Interviewer: The surface this nanobody covers is a patch of mostly hydrophobic strands around a histidine, rimmed by loops carrying aspartates. It belongs to the EIIA type-1 domain of the glucoside-specific PTS EIICBA component from Staphylococcus aureus.

The target: DQVFAGKMMGDGVGFIPEKGEIVAPFDGTVKTIFPTKHAIGLESESGVEVLIHIGIDTVKLNGEGFESLINVDEKVTQGQPLMKVNLAYLKAHAPSIVTPMIITN

The starting nanobody: EVQLVESGGGVVQPGGSLRLSCAASGFTFSINVDYWYRQAAGIERELIATIFSNGFTSYVDSVKGRFTISRDNSENTMYLQMNSLRAEDTGLYYCAREVFFPDGKLYWGQGTLVTVSS

With each chain numbered sequentially, not by an antibody scheme, where do they meet?

Designer: Every structure and binding effect here is computed, not measured. The binder's Phe52, Asn54 and Phe56 in CDR2 cover the area around target Pro100 and Ile102. In CDR3, Glu98 hydrogen-bonds to target His53, while Phe100 and Leu106 make hydrophobic contacts. Framework Tyr37 hydrogen-bonds to target Asp57. This design is our reference until a variant improves on it.

Interviewer: Would the K105W variant be a stronger or a weaker candidate for binding?

Designer: Neither; it is predicted to be equivalent. This CDR3 lysine only grazes target Phe34. The tryptophan variant has no reliable pose, so its contacts are unknown.

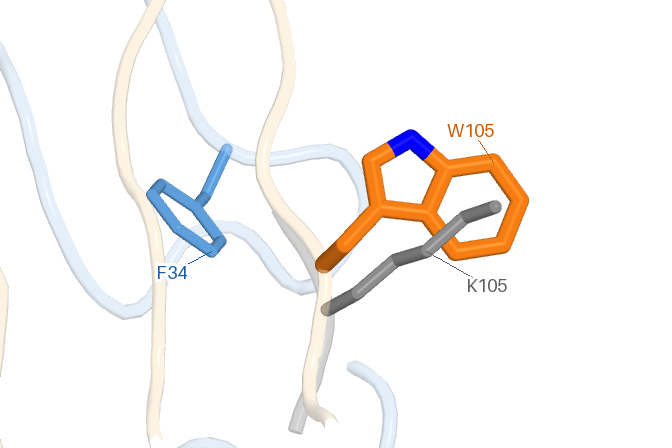
K105W beside target Phe34, with the old side chain gray, the new one orange and target residues blue. Each close-up shows one of several predicted models, with close polar atoms joined by dashes; the text goes by what most predictions agree on, which may be fewer bonds.

Interviewer: Does G104M hurt or help binding?

Designer: Neither, as modelled. The CDR3 glycine brushes target Phe34 and Pro35, and where methionine would sit is uncertain.

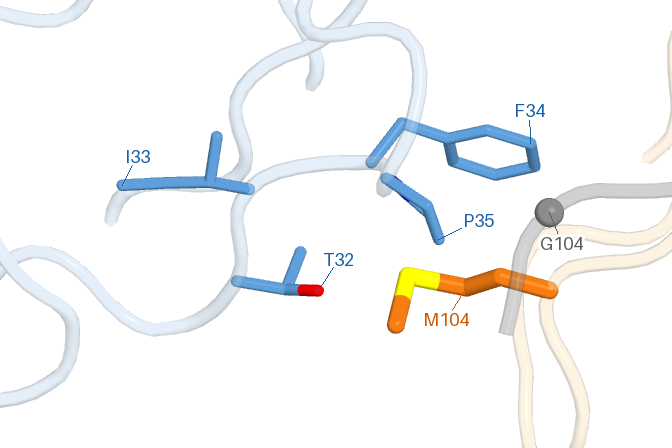
G104M with target Thr32, Ile33, Phe34 and Pro35.

Interviewer: Good or bad for binding: F100L/F101T/L106Q?

Designer: Good, by a large predicted margin, and this becomes the reference. In CDR3, Leu100 keeps target Leu51 but trades Phe34 and Ala39 for His53. Thr101 skims target Phe34, and Gln106 largely gives up leucine's packing against target Val59. The binder shifts, bringing its Thr50 onto target Ile56 and its Phe56 onto target Val98. A less bulky loop may seat better, but no single mutation can take the credit.

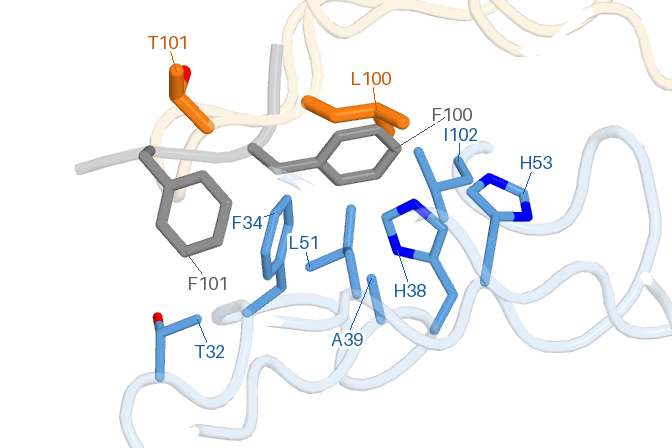
F100L/F101T with target residues including Phe34, Ala39, Leu51 and His53.

Interviewer: Would F52Q tighten or loosen the grip?

Designer: Neither is expected. The CDR2 ring lies against target His53, Ile56, Pro100 and Ile102. Glutamine keeps the last two, and binder Thr57 gains target Asp11, so the ring appears dispensable.

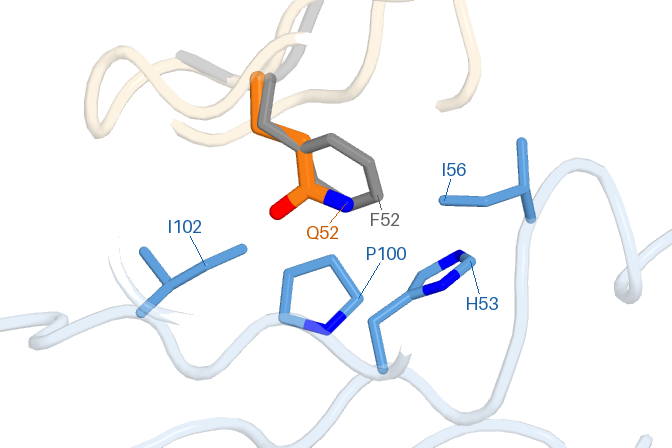
F52Q with target His53, Ile56, Pro100 and Ile102.

Interviewer: Does P102F raise, lower or preserve binding?

Designer: Preserves it, by prediction. The CDR3 proline lightly touches target Thr32, Phe34 and Pro35, and phenylalanine only grazes Phe34. Contacts gained elsewhere bring no net benefit.

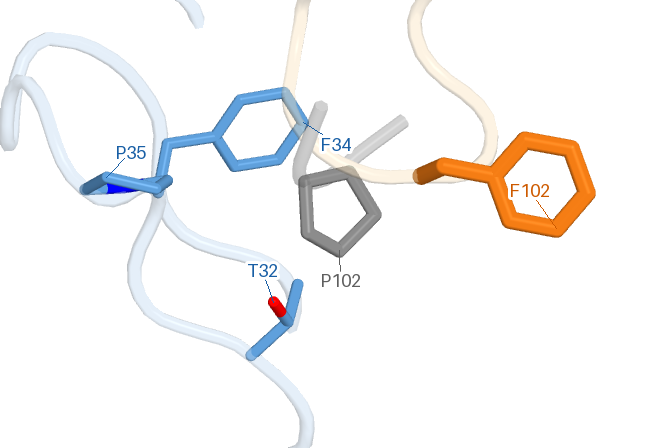
P102F with target Thr32, Phe34 and Pro35.

Interviewer: In which direction does N54K shift affinity?

Designer: Downward; predicted affinity drops sharply. In CDR2, Asn54 rests against target Asp11 and Ile102, with a backbone-to-backbone hydrogen bond to Asp11. Lysine hardly touches that aspartate despite its opposite charge. The binder shifts, making some new contacts but parting its Phe56 from target Val98. A long side chain may fit poorly here.

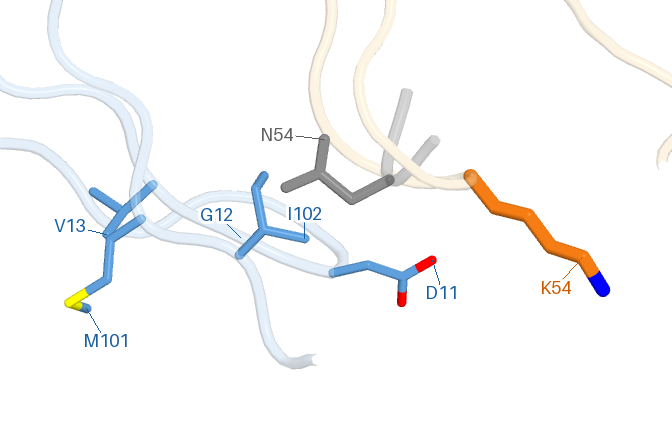
N54K with target Asp11, Gly12, Val13, Met101 and Ile102.

Interviewer: Would T101L make a stronger or a weaker candidate?

Designer: Slightly weaker, the prediction suggests. Threonine only skims target Phe34, whereas leucine packs against target Leu51 and Thr104. That added contact doesn't explain the decline.

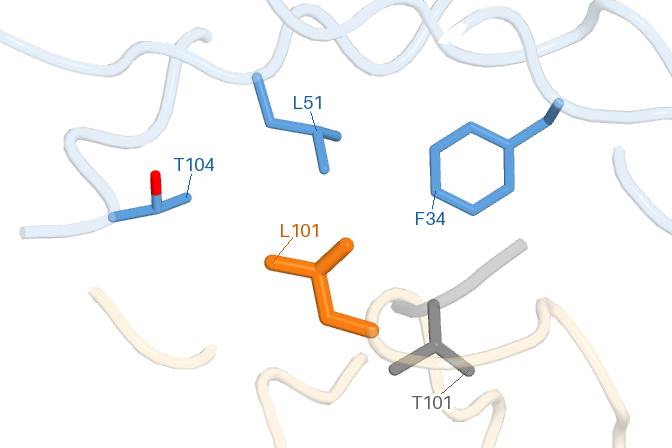
T101L with target Phe34, Leu51 and Thr104.

Interviewer: Say whether E98T/L100I/T101V hurts or helps.

Designer: It hurts predicted binding badly, and leaves no dependable pose. In the reference, binder Glu98 hydrogen-bonds to target His38 and His53, and binder Leu100 covers target Leu51 and His53. Threonine may be too short to bridge the histidines, though the three mutations can't be separated.

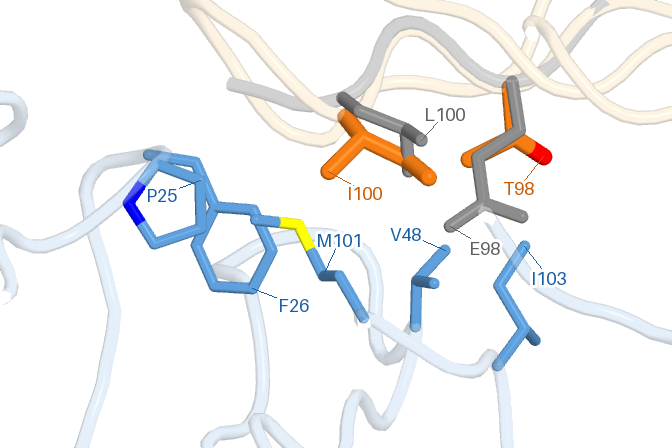
E98T/L100I, with the old binder laid onto the new pose, near target Pro25, Phe26, Val48, Met101 and Ile103.

Interviewer: Is S58T good or bad for binding?

Designer: Neither, as computed. Both small side chains sit against target Ile56 from CDR2. New contacts elsewhere, including binder Phe56 on target Val13 and Gly14, make no clear difference.

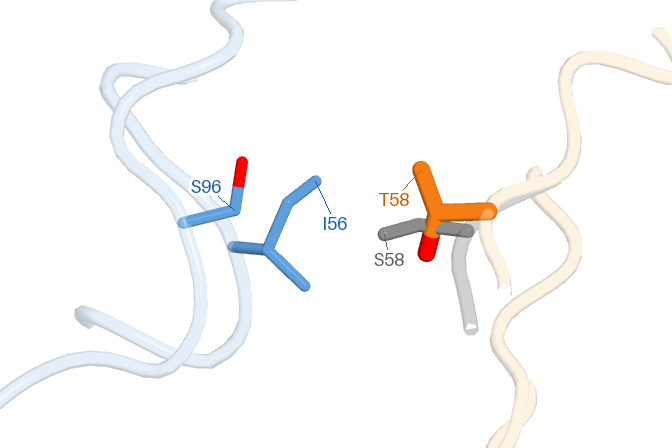
S58T with target Ile56 and Ser96.

Interviewer: Would F52T/F56V/L100Y tighten or loosen the grip?

Designer: Loosen it greatly, by prediction, with no trustworthy pose. Both CDR2 rings covering target Pro100 go, and the leucine against target Leu51 and His53 becomes bulkier. Lost packing, crowding or both could be responsible.

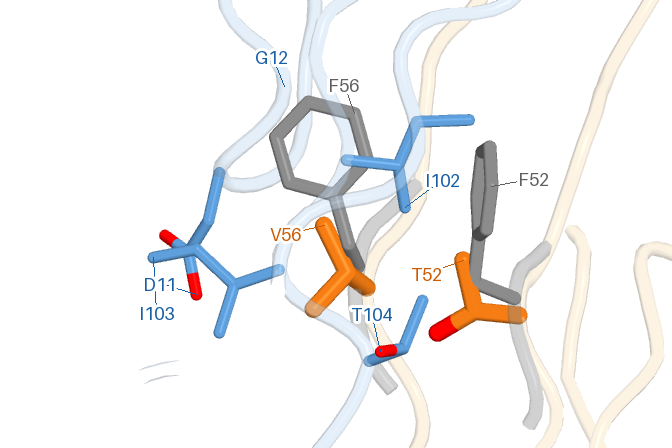
F52T/F56V, with the old binder laid onto the new pose, near target Asp11, Gly12 and Ile102 to Thr104.

Interviewer: Does F52N raise, lower or preserve binding?

Designer: It is expected to preserve it. Of the ring's partners, asparagine keeps only target Ile102, but binder Asn54 and Gly55 gain hydrogen bonds to target Ile103 and Lys7, respectively. The neighbours may be compensating.

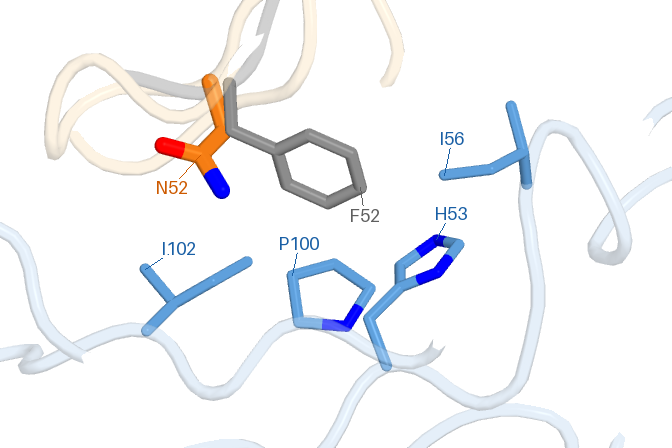
F52N with target His53, Ile56, Pro100 and Ile102.

Interviewer: Which way does G55V/E98S/Q106K move affinity?

Designer: Steeply downward in the prediction, and the pose is uncertain. Binder Gly55 and Gln106 touch the target only lightly in the reference, so losing Glu98's bonds to the target histidines is a plausible cause, though not an isolated one.

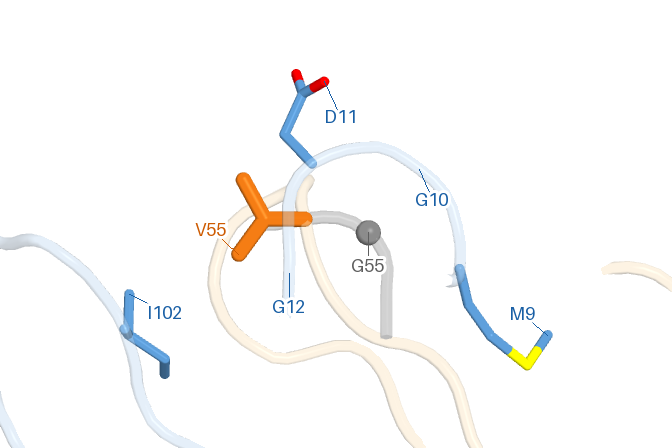
G55V with target Met9 to Gly12 and Ile102.

Interviewer: Is the I31L variant a stronger or a weaker candidate?

Designer: Neither; it is modelled as equivalent. In CDR1, isoleucine brushes target Ile102, Ile103 and Thr104, while leucine settles against Thr104. Either hydrophobic shape seems acceptable.

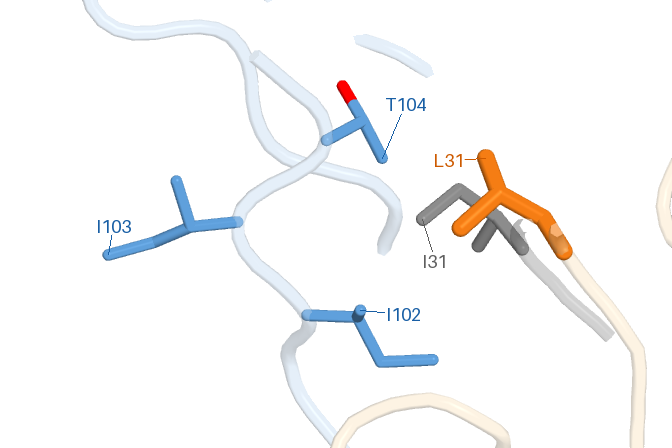
I31L with target Ile102, Ile103 and Thr104.

Interviewer: Does P102V hurt or help?

Designer: It probably hurts, though the prediction leaves doubt. Of proline's light contacts, valine retains only target Pro35. Other binder residues gain packing, so the contacts offer no clear explanation.

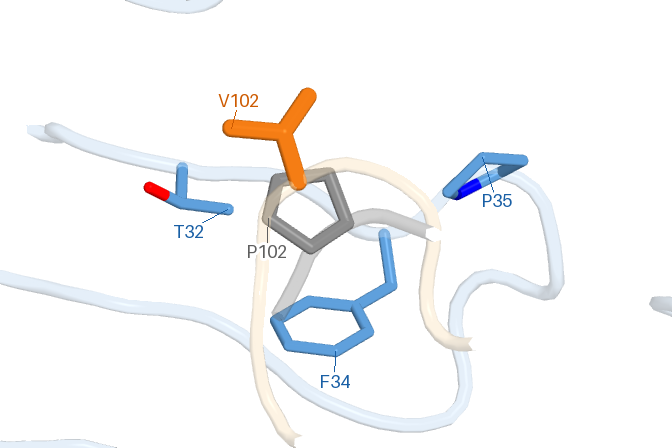
P102V with target Thr32, Phe34 and Pro35.

Interviewer: Good or bad for binding: Q106Y?

Designer: Good, as predicted, and it becomes the reference. Glutamine scarcely reaches target Asp57 and Val59, whereas tyrosine lies against both and hydrogen-bonds to Asp57. A ring tipped with a hydroxyl plausibly suits a spot where a hydrophobic side chain adjoins a carboxylate.

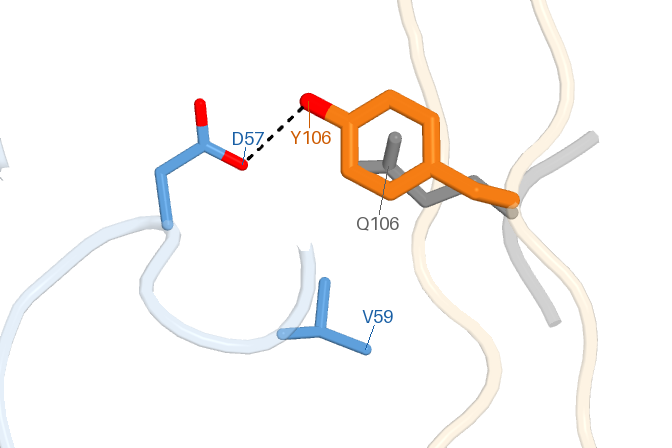
Q106Y with target Asp57 and Val59.

Interviewer: Would E98T/V99P/Y106R tighten or loosen the grip?

Designer: Loosen it severely, as modelled, leaving no credible pose. The binder loses the side chains that bond to target His38, His53 and Asp57. Its Val99 has no consistent target contact, but proline there could distort CDR3. Any of these might contribute.

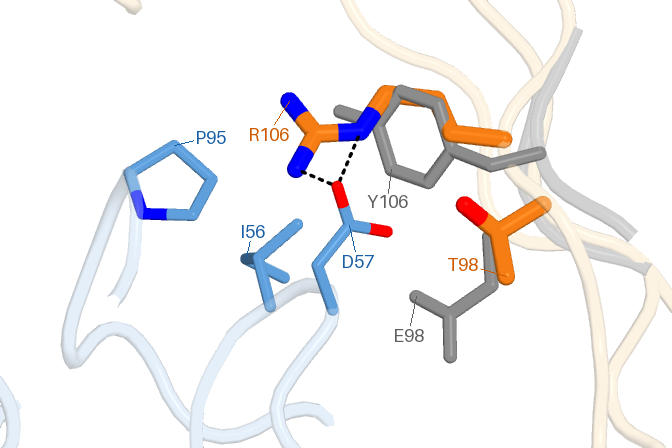
E98T/Y106R, with the old binder laid onto the new pose, near target Ile56, Asp57 and Pro95.

Interviewer: Does N54L raise, lower or preserve binding?

Designer: It lowers predicted binding. Asparagine hydrogen-bonds to the backbone of target Asp11 and rests on Ile102. Leucine keeps Ile102 and adds target Ala5 and Ile103, but bonds through its backbone to target Ala5 and Gly6 instead. As with lysine, losing the Asp11 bond may reflect a less favorable seating of CDR2.

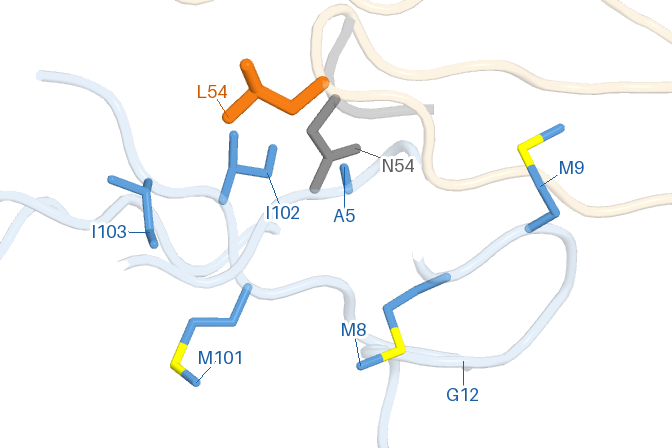
N54L with target residues including Ala5, Ile102 and Ile103.

Interviewer: Predict the direction in which T57L shifts affinity.

Designer: Neither direction; computed affinity is about unchanged. The CDR2 threonine grazes target Lys7, while leucine packs against target Met9 and forms a backbone hydrogen bond with it, to no evident advantage.

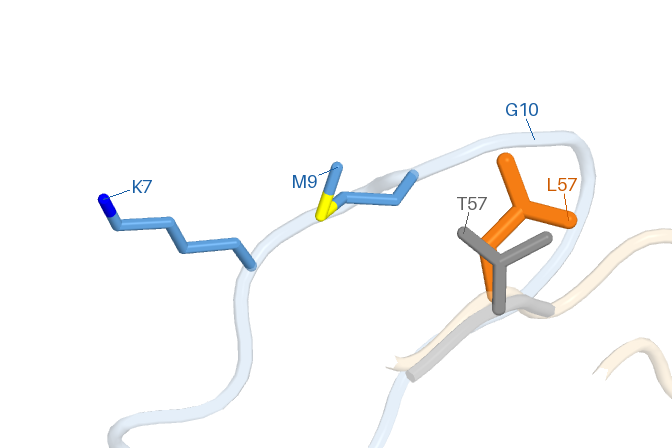
T57L with target Lys7, Met9 and Gly10.

Interviewer: Would S58Y make a stronger or a weaker candidate?

Designer: Slightly stronger, by prediction, and it is kept. Serine only brushes target Ile56 in this reference. Tyrosine lies against target Ile56 and Ser96 and hydrogen-bonds to the backbone of Pro95. Its reach may supply what threonine's cannot.

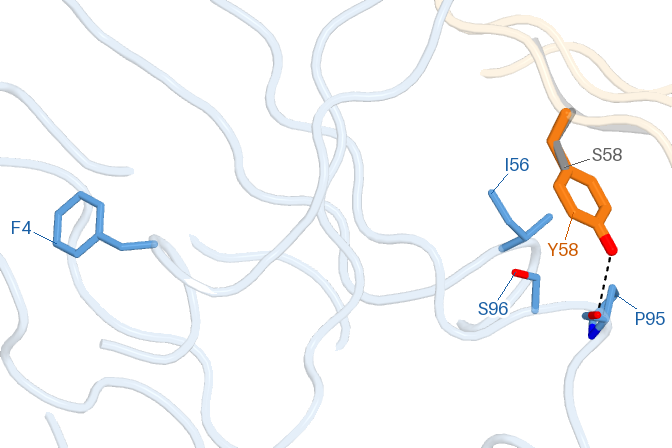
S58Y with target Phe4, Ile56, Pro95 and Ser96.

Interviewer: Which design is best overall?

Designer: The one carrying S58Y/F100L/F101T/L106Y relative to the start. It is predicted to bind far better, with a confidently modelled interface.

Its sequence: EVQLVESGGGVVQPGGSLRLSCAASGFTFSINVDYWYRQAAGIERELIATIFSNGFTYYVDSVKGRFTISRDNSENTMYLQMNSLRAEDTGLYYCAREVLTPDGKYYWGQGTLVTVSS

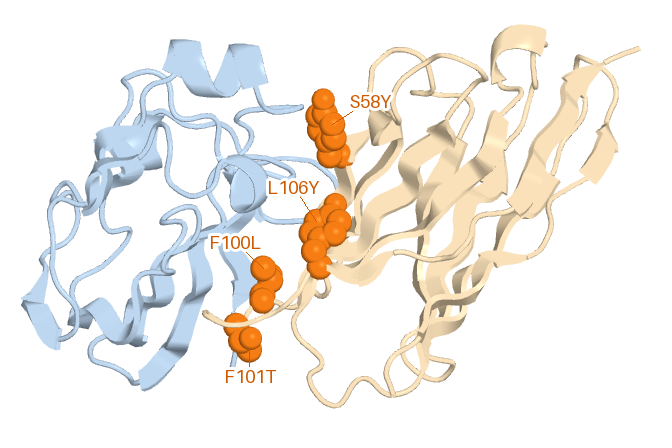
The final complex, with the target pale blue, the binder pale orange and side chains that differ from the start as orange spheres.

Interviewer: What does this target want from a binder?

Designer: The predictions favor hydrophobic cover anchored by hydrogen bonds. At the centre, that means binder Glu98 bridging target His38 and His53, and binder Leu100 on target Leu51 and His53, although both are judged only through combined mutations. At the rim, they favor tyrosine at binder position 106, joining framework Tyr37 at target Asp57, and more mildly at position 58, reaching target Pro95.

In CDR2, they favor the small, polar Asn54 over lysine or leucine. Binder Phe56 spreads across target Met9, Val98 and Pro100, though it is never changed alone, while binder position 52 accepts glutamine or asparagine. They argue against combinations that remove Glu98 or both CDR2 phenylalanines, and more weakly against the binder's Leu101 and Val102. Extra contacts alone are a poor guide, since several variants add them with no predicted gain.